# Designing a minibinder for a DUF4286 family protein

The target is a DUF4286 family protein from a Saprospiraceae bacterium, possibly a single domain of it.

Target sequence: MISYNVSVTIDSEIEQEWVEWMKTIHIPDVMATGCFTEYRFYKLMKPEDEEGLTFIMQYKALTMEDYHRYSTDHAPALQQETHKRYKDRFVAFRTIMVEV

The site spans several β-strands, nearby loops and part of a helix. The binder has 94 residues.

Starting binder: NVKERAILEFEDSYGNKITADVERYDDHIILDLDIKLGDDTDSLKKFAKSFAEEFAKEFGLDNPKIVTGLADILLVIMQNMKDGKVRVKINIEI

Modelled complex:
């Protein structure tokens, strides 16, 4: 099992719009590629005196080949959509994990 | 394609250490991190933030979301390390 993890830190002013867009458009588009079998979408909990909004999306792929297909065939267009809509309003961090 | 490459070593007085092999591209940065933890778990938040600030300063990254987000992710990673050591690769979209 492969976990493709995307962490996004956003401007606080866009939280409501960005979360709605993620839930109704972007995550569905990622899942529609057929490369992932499930997803989880989290807001990172931080102490009240800390600033910044960080969210974590976890997409589960059955194999590394499924992830590579996503990365090659789908990720550029989907990432470009995010950049067109939210340019300069977010930073994305990506990691790949293998279940042991 | 690599525009810049560097090695960063960052260590605090509690024994926490990050060695980072950094590759900078036009639209992203690859951080290949070797992390070793000391014995004091209360120091991890400050350590993660200090590394993120030093990294951003070294590479001239003005976006405060890079520091905030990197520190957040590093803290999650370090709080979940079982053996006190980890090797992790992070792609930062810039």
């Amino acid at each position: 099992m492969i976990s493709y993890n995307v962490s996004v830190t956003i401007d606080s002013e866009i939280e409501q719009e960005w979360v709605e867009w993620m839930k109704t458009i972007h995550i569905p588009d990622v899942m529609a590629t057929g490369c992932f079998t499930e997803y989880r979408f989290y807001k990172l909990m931080k102490p009240e005196d800390e600033e910044g909004l960080t969210f974590i999306m976890q997409y589960k792929a059955l194999t590394m080949e499924d992830y590579h297909r996503y990365s090659t065939d789908h990720a550029p267009a989907l990432q470009q959509e995010t950049h067109k809509r939210y340019k300069d309003r977010f930073v994305a961090f990506r990691t790949i994990m293998v279940e042991v | 394609n690599v525009k810049e490459r560097a090695i960063l070593e960052f260590e605090d007085s509690y024994g926490n250490k990050i060695t980072a092999d950094v590759e900078r591209y036009d639209d992203h940065i690859i951080l290949d991190l070797d992390i070793k933890l000391g014995d004091d778990t209360d120091s991890l938040k400050k350590f993660a933030k200090s590394f993120a600030e030093e990294f951003a300063k070294e590479f001239g990254l003005d976006n405060p979301k890079i520091v905030t987000g990197l520190a957040d992710i590093l803290l999650v990673i370090m709080q979940n390390m079982k053996d006190g050591k980890v090797r992790v690769k992070i792609n930062i979209e810039i």

All structures and binding outcomes here are computed from modelled interfaces, not measured. Each candidate makes substitutions in the running best binder and is compared with it.

## Candidate 1: Lys45 to Arg, Asn91 to Asp

Problem. The starting binder cannot be placed reliably, so neither Lys45 (helix 1) nor Asn91 (strand 4) has known partners. Would these substitutions hurt its predicted grip?

Solution. No, they greatly improve it, and both carry forward. Arg45 rests against target Pro47 and Glu50, while Asp91 forms a backbone-to-backbone hydrogen bond with target Arg94. That bond needs no particular side chain, and neither substitution can be credited alone.

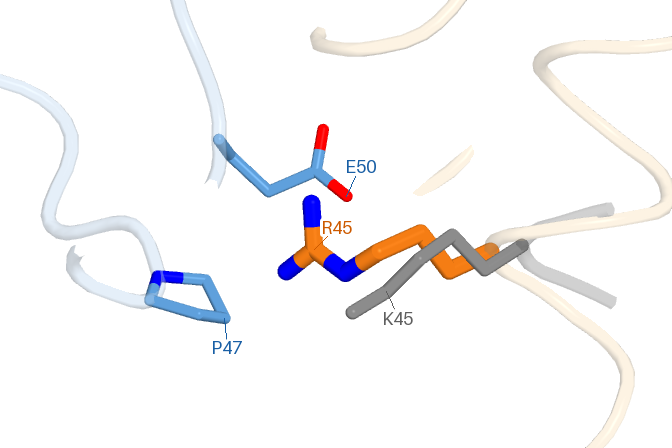
Lys45 to Arg beside target Pro47 and Glu50, with the old side chain gray, the new one orange and target residues blue. In every panel, a dashed line is a polar contact in that particular model; only those that persist from model to model count as bonds in the text.

## Candidate 2: Gly69 to Arg, Glu93 to Asp

Problem. Gly69 (helix 2) grazes target Thr9, Thr54 and Phe93. Glu93 (strand 4) hydrogen-bonds to target His83, pairs backbones with Ala92 and forms a salt bridge with Arg94. Is this variant a stronger binder?

Solution. No, it is predicted to be far weaker, with no reliable placement. Arginine may not fit where glycine lets the helix approach the target, though the substitutions are not separated.

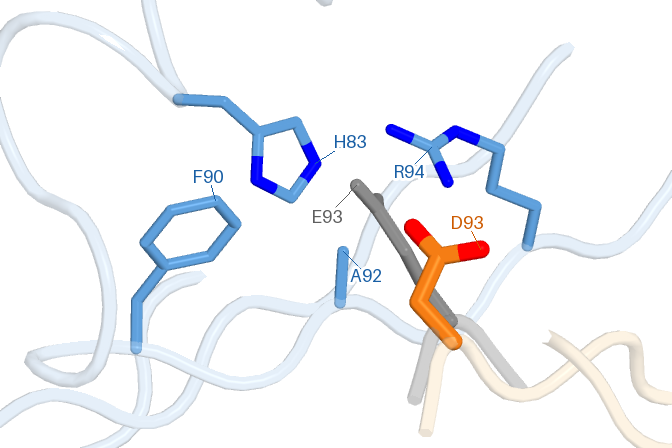
Glu93 to Asp, overlaid on the earlier pose, near target His83, Ala92 and Arg94.

## Candidate 3: Arg45 to Lys, Asp72 to Gln

Problem. Arg45 meets target Pro47 and Glu50. Asp72 (helix 2) touches target Leu44, salt-bridges Lys46 and hydrogen-bonds to Thr54. Do these substitutions raise, lower or preserve binding?

Solution. They lower predicted binding sharply, leaving the pose uncertain. Neutral glutamine cannot keep the salt bridge, but restoring the original lysine may also matter.

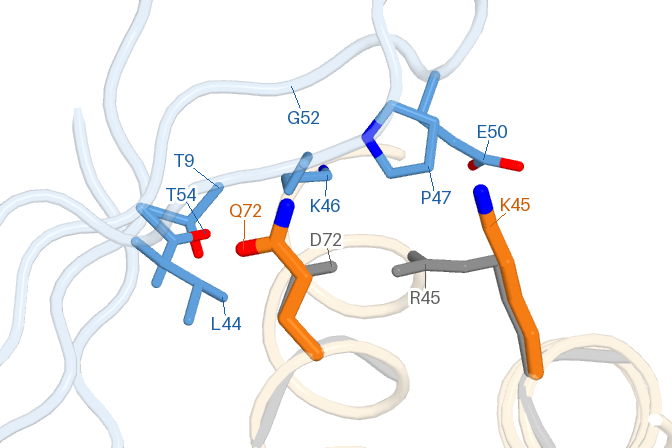
Asp72 to Gln and Arg45 to Lys, overlaid on the earlier pose, near target Lys46, Glu50 and Thr54.

## Candidate 4: Lys65 to Gly, Glu93 to Ile

Problem. Lys65 (helix 2) lies along target Thr9, Ile10, Arg89, Phe90 and Val91 and salt-bridges Asp11. Glu93 engages target His83, Ala92 and Arg94. Claim: this variant beats the running best. Agree or disagree?

Solution. Disagree; modelled binding is much worse, and no dependable pose emerges. Neither replacement can form a salt bridge, and glycine probably also forfeits packing and loosens the helix.

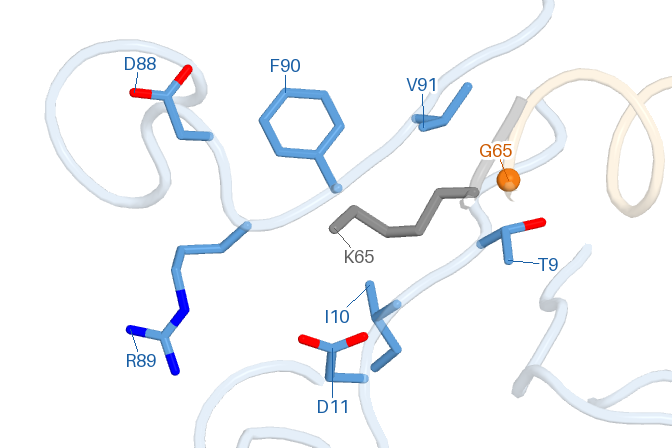
Lys65 to Gly near target Thr9, Asp11 and Val91.

## Candidate 5: Asp72 to Leu, Glu93 to Pro

Problem. Asp72 holds target Lys46 and Thr54, while Glu93 pairs backbones with target Ala92. Would these substitutions hurt the binder's grip?

Solution. Yes, predicted binding weakens severely and the placement becomes unclear. Leucine offers no polar group, and proline lacks the backbone NH used in strand pairing. Either could be responsible.

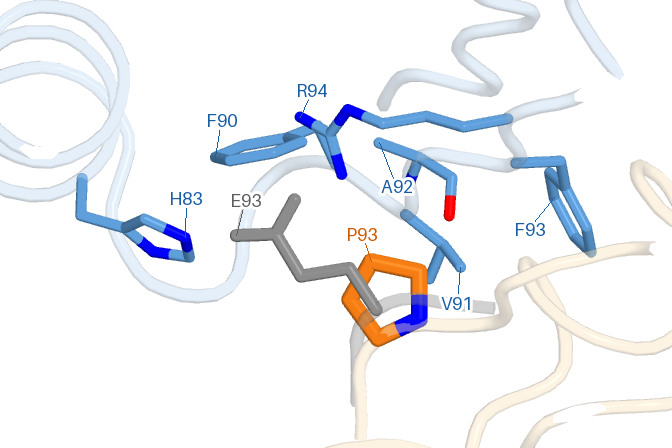
Glu93 to Pro, overlaid on the earlier pose, near target His83, Ala92 and Arg94.

## Candidate 6: Arg45 to Ile, Lys65 to Leu, Ile92 to Leu, Glu93 to Asp

Problem. Arg45, Lys65 and Glu93 face target Glu50, Asp11 and Arg94, respectively. Ile92 (strand 4) leans on target Phe93. Is this variant a stronger binder?

Solution. No, it is expected to be far weaker, and its pose is unresolved. Removing positive charges beside acidic target residues is a plausible cause, but the substitutions cannot be disentangled.

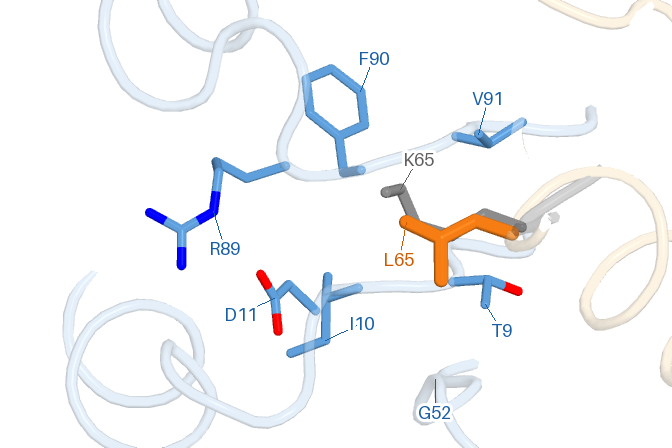
Lys65 to Leu near target Thr9, Asp11 and Val91.

## Candidate 7: Arg45 to Gln, Lys65 to Arg

Problem. Arg45 sits against target Pro47 and Glu50, and Lys65 reaches target Asp11. Do these substitutions raise, lower or preserve binding?

Solution. They lower it greatly in the model, which finds no convincing placement. Keeping the charge at position 65 is not enough here. Arginine's broader tip may fit poorly, or losing Arg45 may dominate.

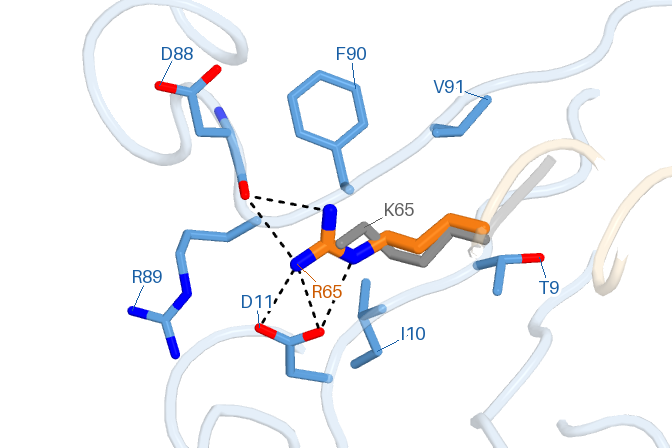
Lys65 to Arg near target Asp11, Arg89 and Val91.

## Candidate 8: Arg45 to Asn, Ile90 to Leu

Problem. Arg45 contacts target Pro47 and Glu50, and Ile90 (strand 4) contacts target Phe93 and Thr95. Claim: this variant beats the running best. Agree or disagree?

Solution. Disagree; predicted binding is worse. Asn45 only brushes target Glu48 and Glu50, and Leu90 only skims target Arg94 and Thr95. Looser packing at either position could explain the decline.

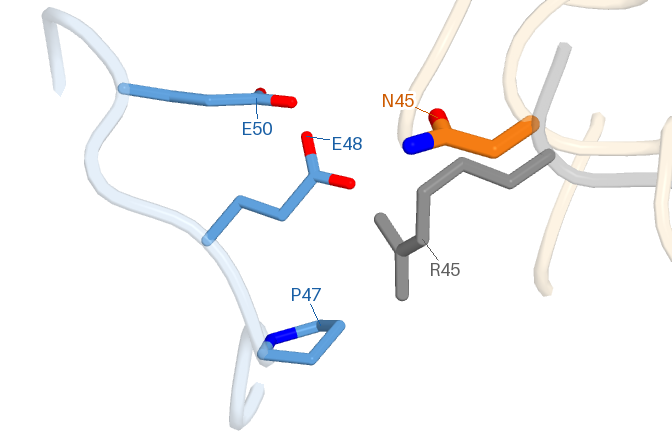
Arg45 to Asn near target Pro47, Glu48 and Glu50.

## Candidate 9: Glu93 to Met

Problem. Glu93 bonds to target His83 and Arg94 through its side chain, and to Ala92 through its backbone. Would methionine hurt the binder's grip?

Solution. No, predicted binding holds about steady, and the running best is unchanged. Met93 keeps only the backbone bond, suggesting that glutamate's side-chain contacts bring little net benefit.

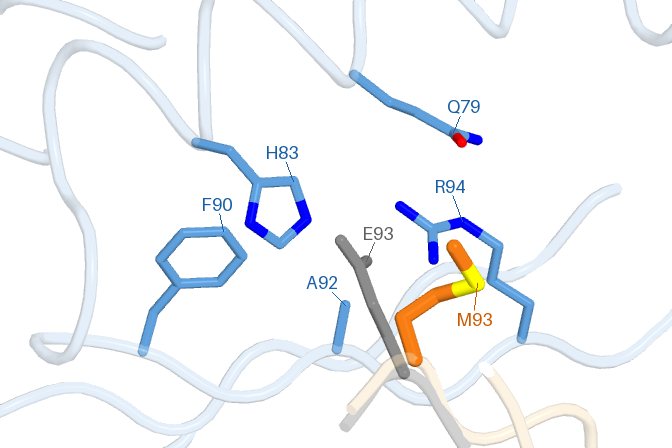
Glu93 to Met near target His83, Ala92 and Arg94.

## Candidate 10: Val86 to Ala, Glu93 to Asp

Problem. Val86 (strand 4) has no lasting target contact, while Glu93 engages target His83, Ala92 and Arg94. Is this variant a stronger binder?

Solution. Yes, it is predicted to be stronger, and both substitutions carry forward. Asp93 keeps glutamate's interactions and also nestles against target Arg94. The shorter acid may fit more snugly, although Ala86, still without contacts, could contribute. The losses in candidates 2 and 6 therefore probably owe more to their other substitutions.

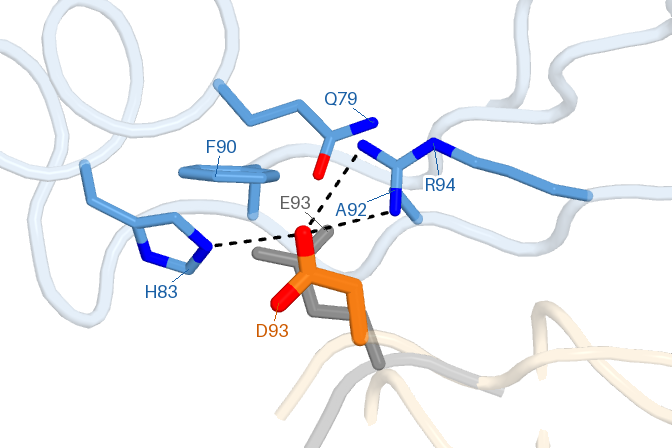
Glu93 to Asp near target His83, Ala92 and Arg94.

## Candidate 11: Glu54 to Asp

Problem. Glu54 (helix 1) makes no persistent contact with the target. Does shortening it to aspartate raise, lower or preserve binding?

Solution. It raises predicted binding, and Asp54 is kept. It has no steady target partner either, so contacts do not explain the gain.

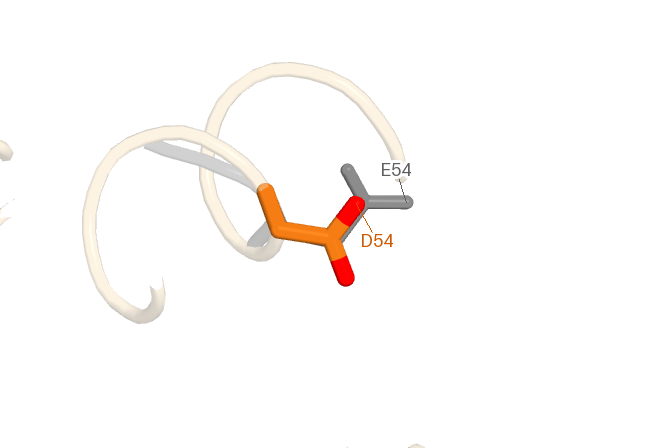
Glu54 to Asp, with no target residue close enough to draw.

## Candidate 12: Ala6 to Lys, Ile73 to His

Problem. Ala6 (strand 1) has no regular target partner, and Ile73 (helix 2) touches target Ser7. Claim: this variant beats the running best. Agree or disagree?

Solution. Agree, modelled binding is better, and both are kept. His73 hydrogen-bonds to target Ser7 and Thr95 and meets Phe93, while Lys6 makes no steady contact. Binder Lys89 gains a backbone hydrogen bond to target Thr95, though binder Val76 and Ile90 lose packing against target Leu44 and Thr95, respectively. Histidine's polar ring likely suits these hydroxyl-bearing neighbours, but it is not tested alone.

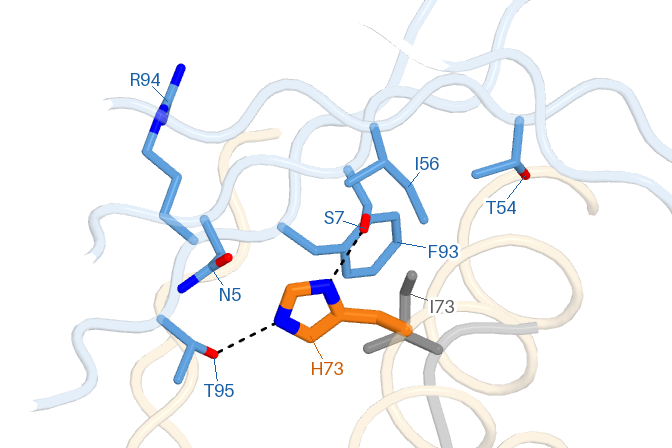
Ile73 to His near target Ser7, Phe93 and Thr95.

## Candidate 13: Arg24 to Lys, Val67 to Ser, Thr68 to Ile, Ile94 to Leu

Problem. Arg24 (strand 2) and Val67 (helix 2) lack steady target contacts. Thr68 (helix 2) touches target Gly52, and Ile94, at the binder's end, touches target Val91. Would these substitutions hurt the binder's grip?

Solution. No, predicted binding improves, and all four carry forward. Ile68 covers target Glu51 as well as Gly52, Leu94 makes only glancing contacts, and Lys24 and Ser67 remain unengaged. Binder Arg45 now salt-bridges target Glu50 and binder His73 reaches target Arg94, although binder Asp72 comes near the like-charged Glu50. Better seating against the target's loop may explain the shared gain.

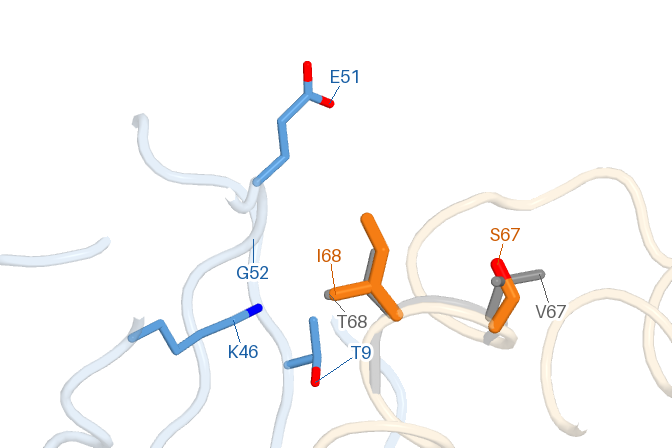
Thr68 to Ile and Val67 to Ser, with target Lys46, Glu51 and Gly52.

## Candidate 14: Lys65 to Ala, Asp93 to Ala

Problem. Lys65 stretches across target Thr9, Ile10 and Arg89 through Val91 and salt-bridges Asp11. Asp93 engages target His83, Ala92 and Arg94. Is this variant a stronger binder?

Solution. No, it is predicted to be weaker. Ala65 touches only target Val91, Ala93 keeps only the backbone bond, and binder Ile68 loses target Gly52. Since methionine is tolerated at position 93, losing Lys65 may be the larger cost.

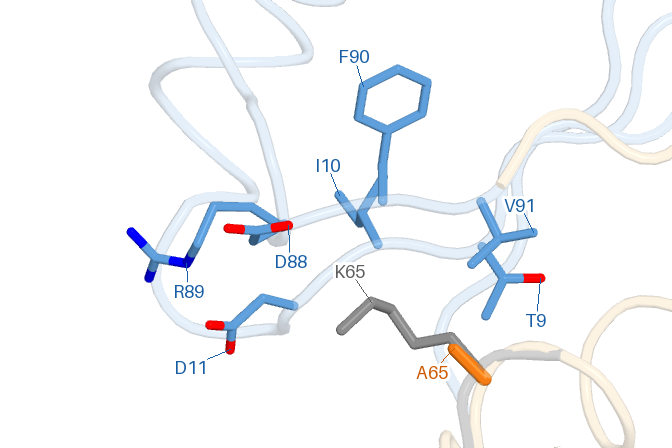
Lys65 to Ala near target Thr9, Asp11 and Val91.

## Candidate 15: Ile77 to Ser

Problem. Ile77 (helix 2) rests on target Thr95. Does serine raise, lower or preserve binding?

Solution. It lowers predicted binding steeply. Ser77 makes no lasting contact, and binder Ile68, His73 and Lys89 lose their contacts with target Glu51, Arg94 and Thr95, respectively. Isoleucine's nonpolar bulk probably helps seat the whole helix.

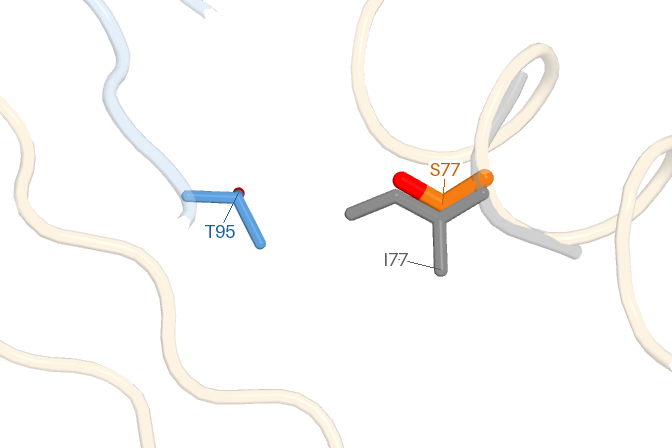
Ile77 to Ser beside target Thr95.

## Candidate 16: Ile68 to His, Gly69 to Ile, His73 to Met, Ile92 to Leu

Problem. Ile68 covers target Glu51 and Gly52, Gly69 skims target Thr9, Thr54 and Phe93, His73 bonds to target Ser7 and Thr95, and Ile92 meets target Phe93. Claim: this variant beats the running best. Agree or disagree?

Solution. Disagree; computed binding is far worse, with no trustworthy pose. Crowding at position 69 would fit candidate 2, but methionine also cannot replace histidine's hydrogen bonds, and no substitution is isolated.

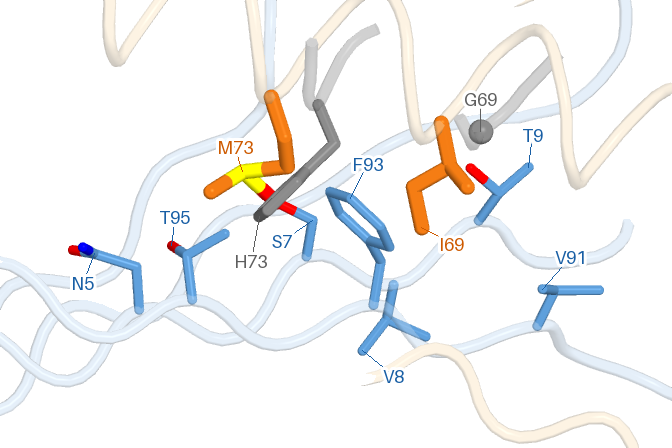
His73 to Met and Gly69 to Ile near target Ser7, Thr9, Phe93 and Thr95.

## Candidate 17: Ile68 to Val, Ile92 to Leu

Problem. Ile68 lies against target Glu51 and Gly52, and Ile92 against target Phe93. Would these substitutions hurt the binder's grip?

Solution. Yes, predicted binding weakens. Val68 only grazes the target loop, whereas Leu92 touches target Val91 and Phe93, and binder Ile90 gains contact with Phe93. Valine's shorter reach is a likely cause, though leucine may share responsibility.

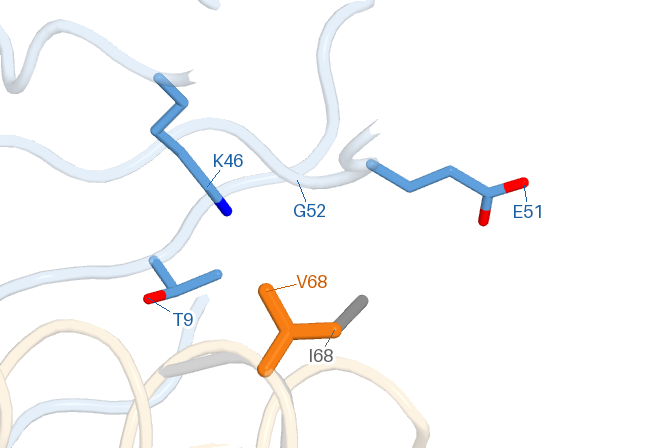
Ile68 to Val near target Lys46, Glu51 and Gly52.

## What this target wants from a binder

The overall best is candidate 13, which has a confidently modelled interface and far better predicted binding than the start.

Final binder: NVKERKILEFEDSYGNKITADVEKYDDHIILDLDIKLGDDTDSLRKFAKSFAEDFAKEFGLDNPKISIGLADHLLVIMQNMKDGKARVKIDIDL

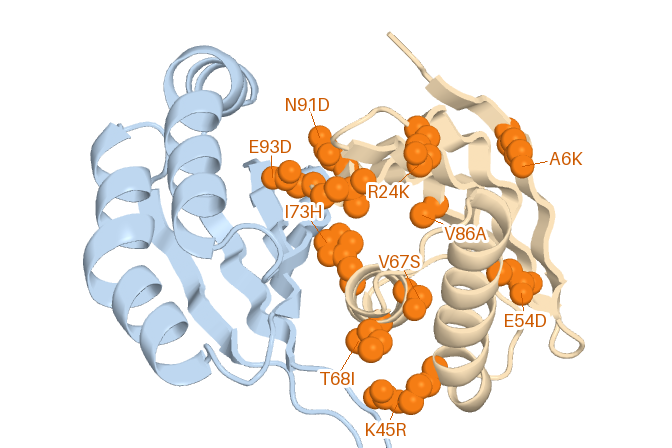
The final complex, with the target pale blue, the binder pale orange and side chains that differ from the start as orange spheres.

The predictions favor an interface carried by binder helix 2 and strand 4. On the helix, they favor a long positive Lys65 toward target Asp11, an acidic Asp72 toward target Lys46 and Thr54, and a hydrogen-bonding His73 between target Ser7 and Thr95. Nonpolar Ile68 and Ile77 cover the target's loop and Thr95, while Ile66 and Leu70 meet target Val91 and Phe93.

On the strand, binder positions 89, 91 and 93 supply backbone hydrogen bonds, Ile92 meets target Phe93, and a short acid at 93 suits target His83 and Arg94. From helix 1, Arg45 pairs with target Glu50.

The clearest predicted warning is against shrinking Ile77 to serine. Less certainly, because these substitutions come in combinations, the predictions argue against enlarging Gly69, replacing Arg45, Lys65 or Asp72, shortening Ile68, and putting proline in the pairing strand.